# Tuning a minibinder against TilS

A loop tryptophan is the most distinctive residue of this site on tRNA lysidine(34) synthetase TilS from a Chloroflexota bacterium, offering both a broad ring for packing and a nitrogen for hydrogen bonding. The binder is a helical minibinder of 91 residues. All structures and outcomes here are computed, not measured.

Target sequence: MTEAPRERVPAEPVRIAVPGETSLPCWHVTARVIAGAADASPGAFVAHFDAARLGTCLFVRRRRTGDRFRPLGMSGEKKLQDFMVDARIPAAHRDEVPIVCSESQIAWVVGWRIDDRMKVSPDTRAVLRLEFSPE

Starting binder: MELSKEERKELKRAAHEYFNEIAASLGGLQIGKFKDIQREILKELGLKPPEKEESPYKIHAKAVDELAKYLANPENLKKFKEAAEKVLKKQ

Modelled complex:
């Protein structure tokens, strides 16, 4: 099988700078820590997280068999594969979805949903803002 | 209307930010639906939208490129904001 000339999302995890900027083949990733309240409405390519819960050891990678996360608004984990089917993400596009993860769990299915456990809440003291922009 | 490499990069960054602001105004609309809004804004401006069957990530990248070129003329910012407002009222 011949792959595209350039991978859209790396198969092996790439550590992202937090705070800071990271260049990926198709994406520029910006991570900032914001004291105080963040806006309540992140964009399609911007997500806000409770900085203390998510931490700063973060990676971007392609989906893997067996991936699970708790989509924002849900009470339990589900398989990433099932999330993508339910969200109607075409099979041909699923490998190009960037996955942001910590060492232990998925934090963000970029463009679609964050993990509910990392969401900003009334007791959040600092917000981690992640942004993906096209290169 | 000739632009330096740096000016093109700045316009692309601005275009991306404008689209992010629109998505934020819609409550963080996920890209599967947001791509349709981007395509409609381009149509409203008389620009050719990316093909509907392309991935949402490719659609976003192309929409950013098209808007960046359109905004190379500063007078077009007002037209873009008007087009975006018109499209958003239909949501």
């Amino acid at each position: 099988m011949t792959e595209a000339p350039r991978e859209r999302v790396p198969a092996e995890p790439v550590r992202i700078a937090v705070p800071g900027e990271t260049s990926l083949p198709c994406w520029h990733v910006t991570a900032r820590v914001i004291a105080g309240a963040a806006d309540a409405s992140p964009g399609a390519f911007v997500a806000h997280f409770d900085a203390a819960r998510l931490g700063t050891c973060l990676f971007v990678r392609r989906r893997r068999t067996g991936d699970r996360f708790r989509p924002l608004g849900m009470s339990g984990e589900k398989k990433l594969q099932d999330f993508m089917v339910d969200a109607r993400i075409p099979a041909a596009h699923r490998d190009e979805v960037p996955i942001v993860c910590s060492e232990s769990q998925i934090a963000w299915v970029v463009g679609w949903r964050i993990d509910d456990r990392m969401k900003v809440s009334p007791d959040t003291r600092a917000v981690l803002r992640l942004e993906f922009s096209p290169e | 209307m000739e632009l330096s490499k740096e000016e093109r990069k700045e316009l692309k960054r601005a275009a991306h930010e404008y689209f992010n602001e629109i998505a934020a105004s819609l409550g963080g609309l996920q890209i599967g639906k947001f791509k349709d809004i981007q395509r409609e804004i381009l149509k409203e401006l008389g620009l050719k939208p990316p093909e509907k069957e392309e991935s949402p990530y490719k659609i976003h990248a192309k929409a950013v490129d098209e808007l960046a070129k359109y905004l190379a003329n500063p007078e077009n910012l007002k037209k873009f904001k008007e087009a975006a407002e018109k499209v958003l009222k239909k949501q």

That tryptophan is target W112. At the start, binder Q30, I31 and Y57 gather around it, while binder helix 1 runs along the target's C-terminal stretch, E131 to E135. Each variant is built on the current lead, meaning the best design so far.

## Helix 3 and the charges opposite it

In silico, Q to N at position 30 with K to R at position 58 should raise affinity for the target. The shorter amide in the binder's loop still rests on target W112. On helix 3, R58 remains near the like-charged target R8, but now packs against it and forms a salt bridge with target E96. That bridge is a plausible source of the gain, though neither substitution is tested alone. Both are carried forward.

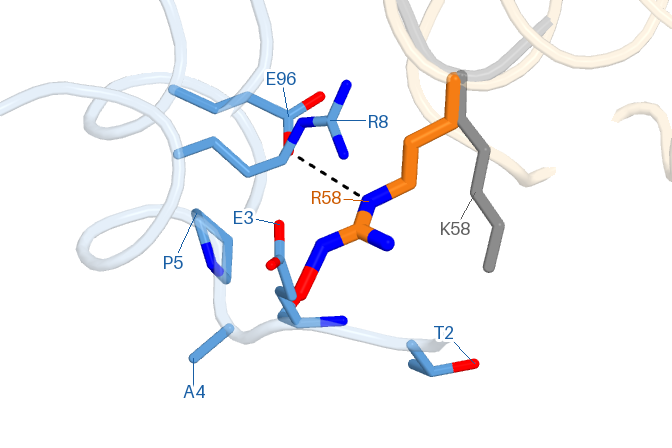
K to R at position 58 near target R8 and E96, with the old side chain gray, the new one orange and target residues blue. Here and below, any dashes link polar atoms that lie close in one sampled model; only those that persist from model to model count as bonds in the text.

Against the current lead, the variant with N to S at position 20, P to F at position 56 and R to E at position 58 loses heavily on predicted affinity. Binder S20 gives up the hydrogen bond to target E131, and F56 only grazes target W112. Binder E58 pairs with target R8 but sits near the acidic E96. The whole binder shifts, and its I31 loses a backbone hydrogen bond to target G111, so blame is hard to assign.

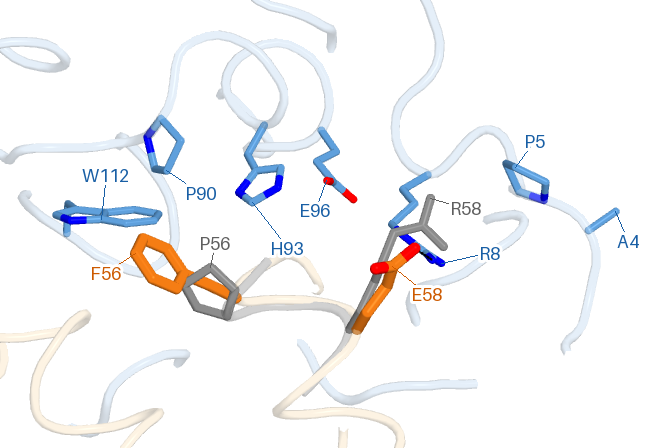
R to E at position 58 and P to F at position 56, with target R8, H93, E96 and W112.

Note that E to Q at position 7 with V to A at position 64 is expected to weaken the complex. Position 7 on helix 1 has no lasting contact either way, and position 64 on helix 3 only brushes target P134 before and after. Binder K12 even gains packing on that proline. The contacts do not explain this loss.

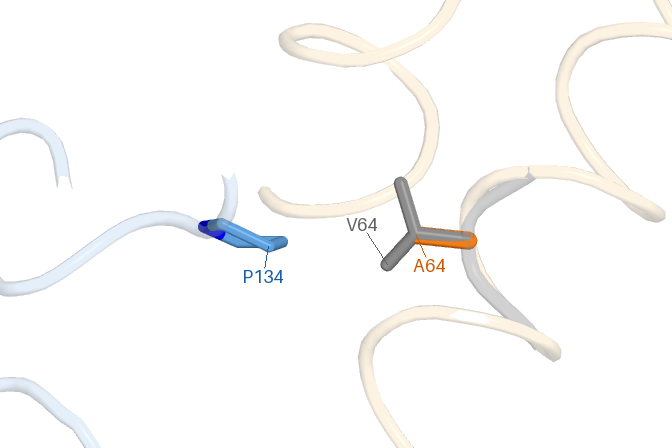
V to A at position 64 beside target P134.

## Helix 2 and the target's aromatic patch

Next come N to L at position 20 and I to F at position 31, a predicted regression from the current lead. Binder L20 trades the hydrogen bond to target E131 for packing on F45. At the start of helix 2, F31 touches the same target residues as isoleucine, but its backbone bond to target G111 disappears, and binder N30 leaves target W112. The added hydrophobic bulk may not repay the lost hydrogen bonding.

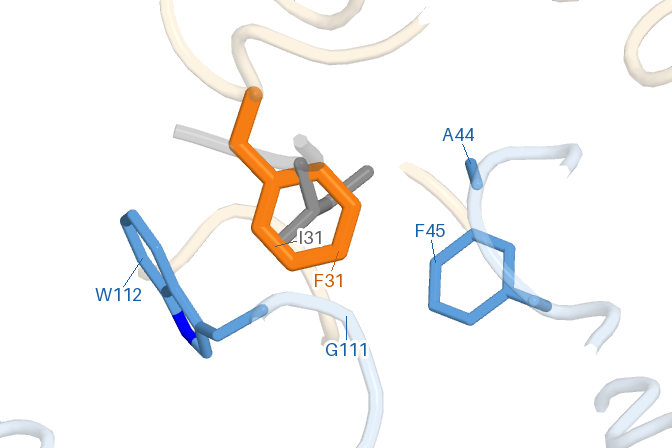
I to F at position 31 among target A44, F45, G111 and W112.

In this binder, I to A at position 31, D to K at position 36 and V to A at position 64 sharply reduce predicted binding. Binder A31 keeps the backbone bond and loses target A44, which binder F34 picks up along with F45. Position 36 stays out of contact, and position 64 remains marginal. Farther away, binder H16 loses its hold on target F45 and the F132 backbone. No single change clearly accounts for so large a drop.

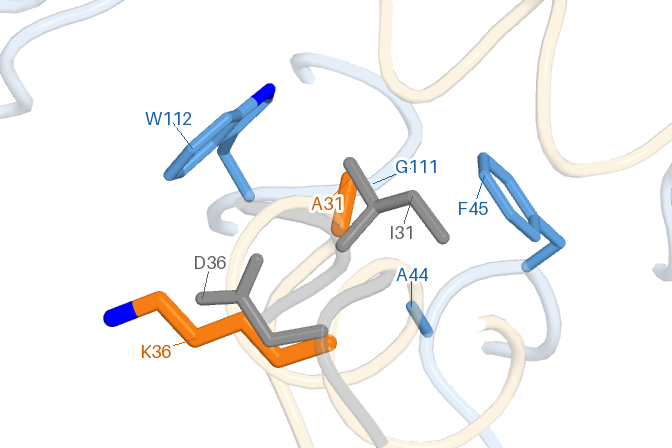
I to A at position 31 and D to K at position 36, with target A44, F45, G111 and W112.

## Helix 1 and the binder's loops

Assuming the binder acquires A to L at position 24 and E to W at position 54, the modelled complex will be less stable. Both larger side chains find more surface: L24 on helix 1 spans target S41 to G43, and W54 in the loop before helix 3 covers target I89, P90 and H93. However, binder H16 loses target F45 and F132, and binder N30 loses target W112. Bulk at the edges may be unsettling existing contacts.

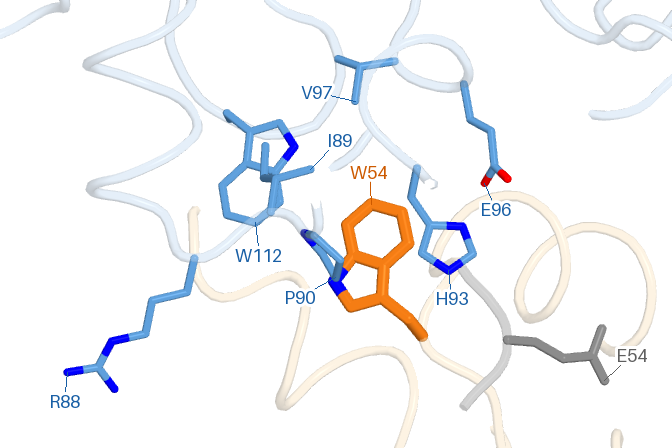
E to W at position 54 near target I89, P90 and H93.

In silico, K to R at position 12 with S to T at position 55 should leave affinity about the same. Binder R12 hydrogen bonds to the backbone of target P134 as well as E135. Binder T55 retains a hydroxyl, the hydrogen bond to target E96 and the packing on H93. Both substitutions conserve the original chemistry, which probably explains the tie, and neither is kept.

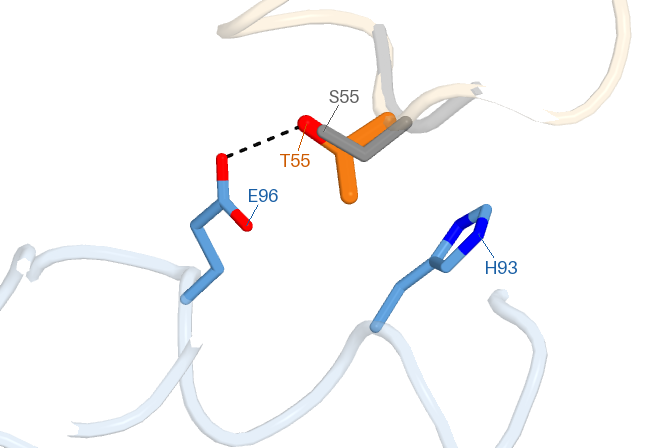
S to T at position 55 beside target H93 and E96.

Against the current lead, the variant with L to K at position 29 and R to Q at position 58 loses on computed affinity. Loop position 29 gives up only a glancing contact with target A44. Binder Q58 lies against target R8 and E96, but a neutral amide cannot form the salt bridge. This suggests that positive charge helps at position 58, although the new lysine may share the blame.

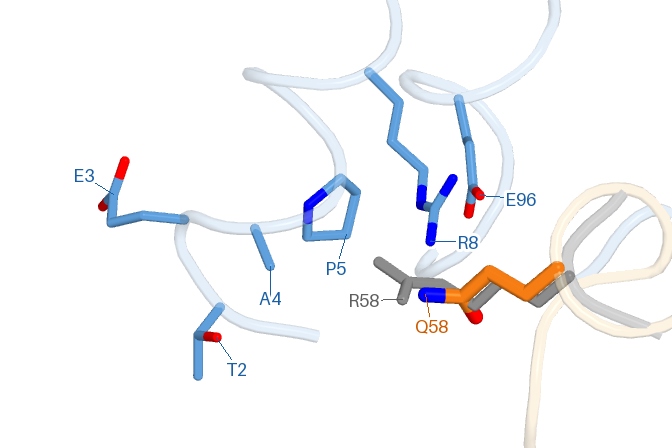
R to Q at position 58 with target E3, R8 and E96.

## The target's C-terminal strand and the surface around W112

Note that H to R at position 16 with Y to F at position 57 is expected to weaken the complex. On helix 1, R16 forms a salt bridge with target E131 but loses F45, F132 and P134. Binder F57 still sits among target W27, F45, V97 and P98, but without a hydroxyl it cannot hydrogen bond to W112 or the V110 backbone. The links from binder K12 to target E135 and from binder R58 to target E96 also go, leaving several possible causes.

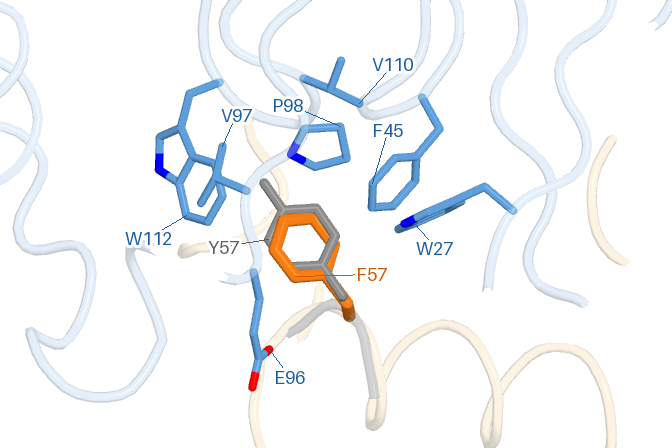
Y to F at position 57 among target W27, F45, V110 and W112.

For H to F at position 16 with L to P at position 29, the prediction is essentially no change from the current lead. Binder F16 lies on target E131, S133 and P134 without histidine's hydrogen bonds, and P29 skims target A44 as leucine does. Binder R13 gains a salt bridge to target E131, while binder R58 loses its own to target E96. Histidine therefore looks replaceable here, but the lead stays as it is.

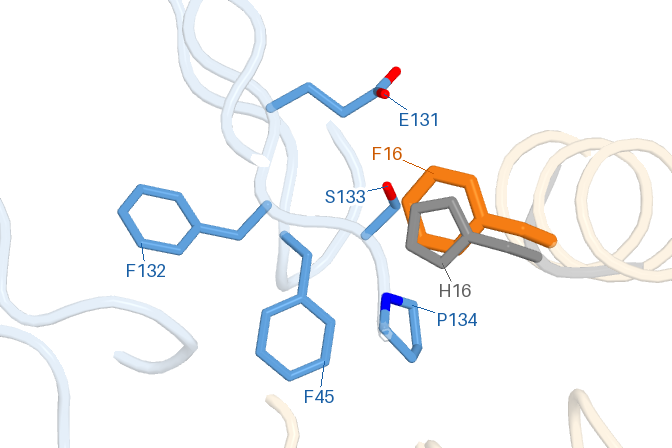
H to F at position 16 alongside target F45 and E131 to P134.

In this binder, N to V at position 30, E to K at position 54 and S to Y at position 55 greatly reduce predicted binding. The binder cannot be placed reliably on the target, so there are no new contacts to interpret. In the lead, the small S55 fits against target H93 and bonds to E96. Tyrosine may be too large there, but that is only a guess with all these loop positions changing together.

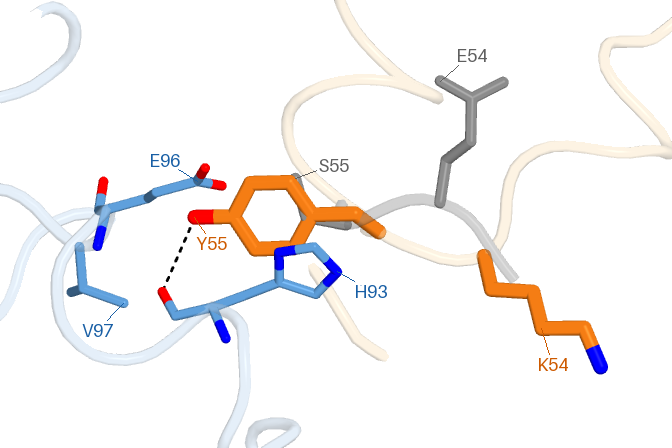
S to Y at position 55 and E to K at position 54, with target H93, E96 and V97.

Assuming the binder acquires H to S at position 16, E to S at position 17 and E to K at position 40, the complex is predicted to be more stable. Both serines make only faint contact with the target's C-terminal strand, and K40 on helix 2 makes no steady contact. The new interactions come from binder R13, which forms a salt bridge with target E21 and both packs against and hydrogen bonds to target H28.

Smaller neighbours and the loss of a nearby negative charge may free that arginine to reach the target, though no substitution is isolated. All three are carried forward. In this new lead, binder N20 also rests on target V46, and binder R58 engages target E3 in place of E96.

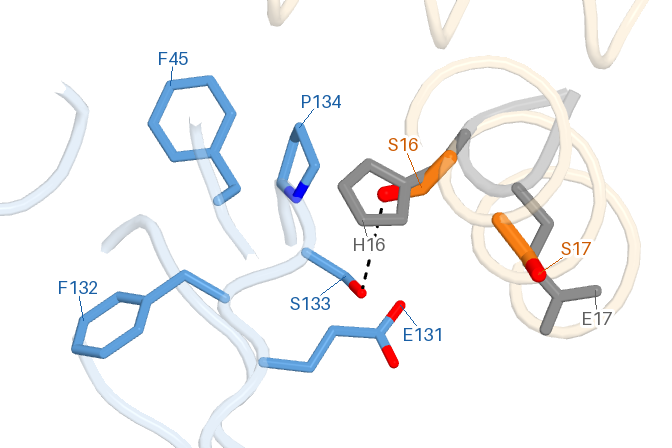
H to S at position 16 and E to S at position 17, opposite target F45 and E131 to P134.

In silico, S to K at position 17 with N to F at position 20 should lower affinity substantially. Binder K17 finds no stable partner, while F20 leans on target P42 and V46 and forfeits the hydrogen bond to E131. Binder A24 also comes away from target S41, and new contacts elsewhere evidently do not compensate. Serine, leucine and phenylalanine at position 20 all lose the same bond in losing variants, which suggests that the amide matters.

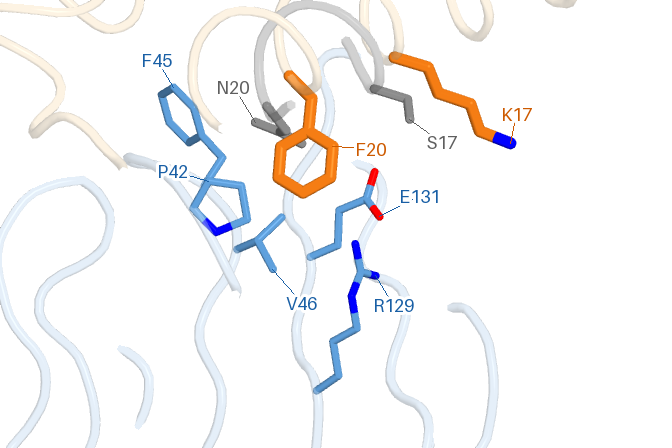
N to F at position 20 and S to K at position 17, with target P42, V46 and E131.

Against the current lead, the variant with N to L at position 30 and Y to F at position 57 loses badly on predicted affinity. Binder L30 no longer holds target W112. Binder F57 again fills its pocket without the hydrogen bonds to target V110 and W112. Leaving those polar groups unpartnered beside a hydrophobic ring is a likely cost, though the loop substitution may contribute too.

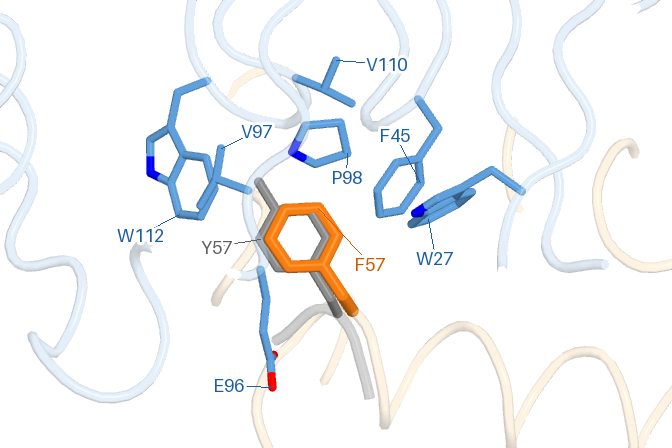
Y to F at position 57 with target W27, F45, P98, V110 and W112.

## From the binder's ends back to the aromatic patch

Note that K to P at position 5, E to Q at position 7 and K to A at position 89 are expected to leave the complex about as stable as before. These positions on helices 1 and 4 have no persistent target contact with either set of side chains. Binder R13 loses its salt bridge to target E21, so that bridge alone seems dispensable. The substitutions are not kept.

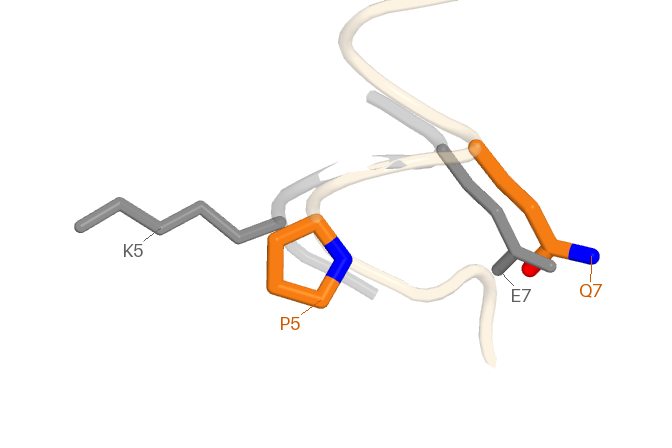
K to P at position 5 and E to Q at position 7, with no target residue near enough to draw.

Pairing N to F at position 30 with R to E at position 58 gives a large predicted regression from the current lead. Binder F30 covers target W112 and R113. Binder E58 swaps arginine's packing and backbone hydrogen bond at target E3 for salt bridges with R6 and R8, while binder A61 leaves target P134. Both variants carrying E58 fare much worse despite attractive charge pairing, so a new salt bridge is no guarantee of a better design.

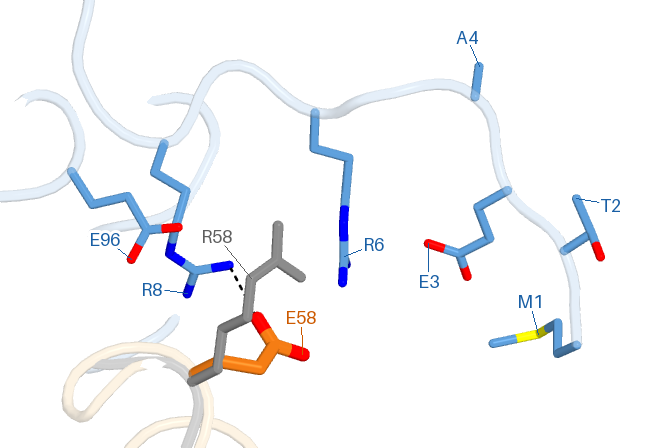
R to E at position 58 near target E3, R6, R8 and E96.

In this binder, A to L at position 24 with S to L at position 55 reduces predicted binding. Binder L24 adds contact with target V46, and binder E21 gains a salt bridge to target R129. Binder L55 lies on target P90 and H93 but cannot hydrogen bond to E96, and binder A61 loses target P134. The missing hydroxyl is one plausible cause, and extra bulk at position 24 is another.

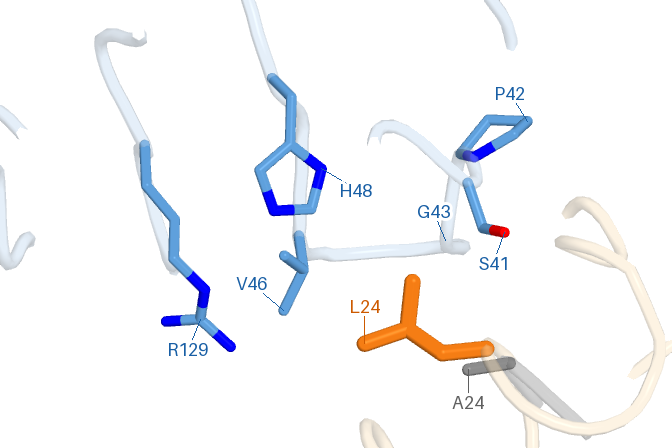
A to L at position 24 near target S41, V46 and R129.

Assuming the binder acquires S to T at position 4, E to Q at position 7 and I to A at position 31, the modelled complex will be about as stable as before. Positions 4 and 7 stay off the interface. Binder A31 keeps its backbone bond to target G111 but loses F45. Binder F34 covers target A44 and F45, and binder L29 bonds to the A44 backbone, perhaps making up the difference. Alanine is thus tolerated at position 31 in this setting, but the lead is unchanged.

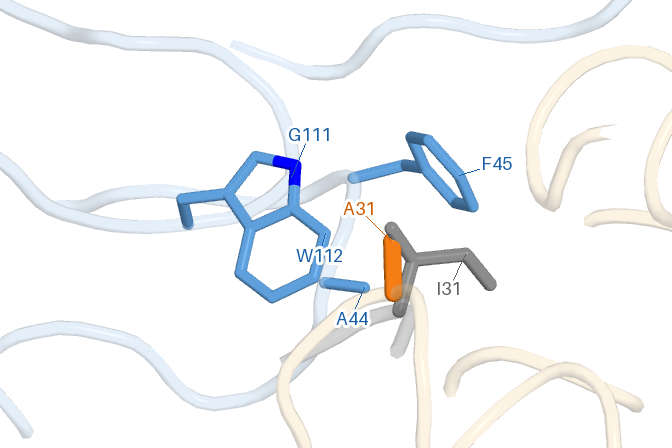
I to A at position 31 among target A44, F45, G111 and W112.

## The interface as a whole

The best design carries H to S at position 16, E to S at position 17, Q to N at position 30, E to K at position 40 and K to R at position 58. It is predicted to be far better than the start, and its interface is modelled with confidence.

Final binder: MELSKEERKELKRAASSYFNEIAASLGGLNIGKFKDIQRKILKELGLKPPEKEESPYRIHAKAVDELAKYLANPENLKKFKEAAEKVLKKQ

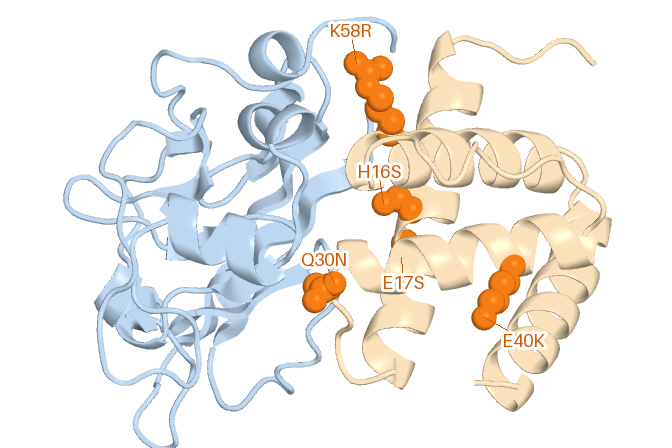
The whole final complex, with the target pale blue, the binder pale orange and the side chains that differ from the start as orange spheres.

Every variant combines substitutions, so preferences at single positions are inferences. At the centre, the predictions favor tyrosine at binder position 57, with its ring among target W27, F45 and P98 and its hydroxyl serving V110 and W112. They favor asparagine at position 30 over hydrophobic replacements. Position 31 appears to need a side chain that preserves the backbone bond to target G111: isoleucine does, alanine does with mixed outcomes, and phenylalanine does not.

Around that centre, the predictions favor asparagine at position 20 for target E131, a small hydroxyl side chain at position 55 for target E96, and arginine at position 58. Serines at positions 16 and 17 go with binder R13 reaching target E21 and H28, while binder H60, A61 and V64 cover target P134. The changes they disfavor are glutamate at position 58, alanine at position 64, bulk at positions 24 and 55, and trading the hydrogen bonds of positions 20, 55 and 57 for purely hydrophobic contact.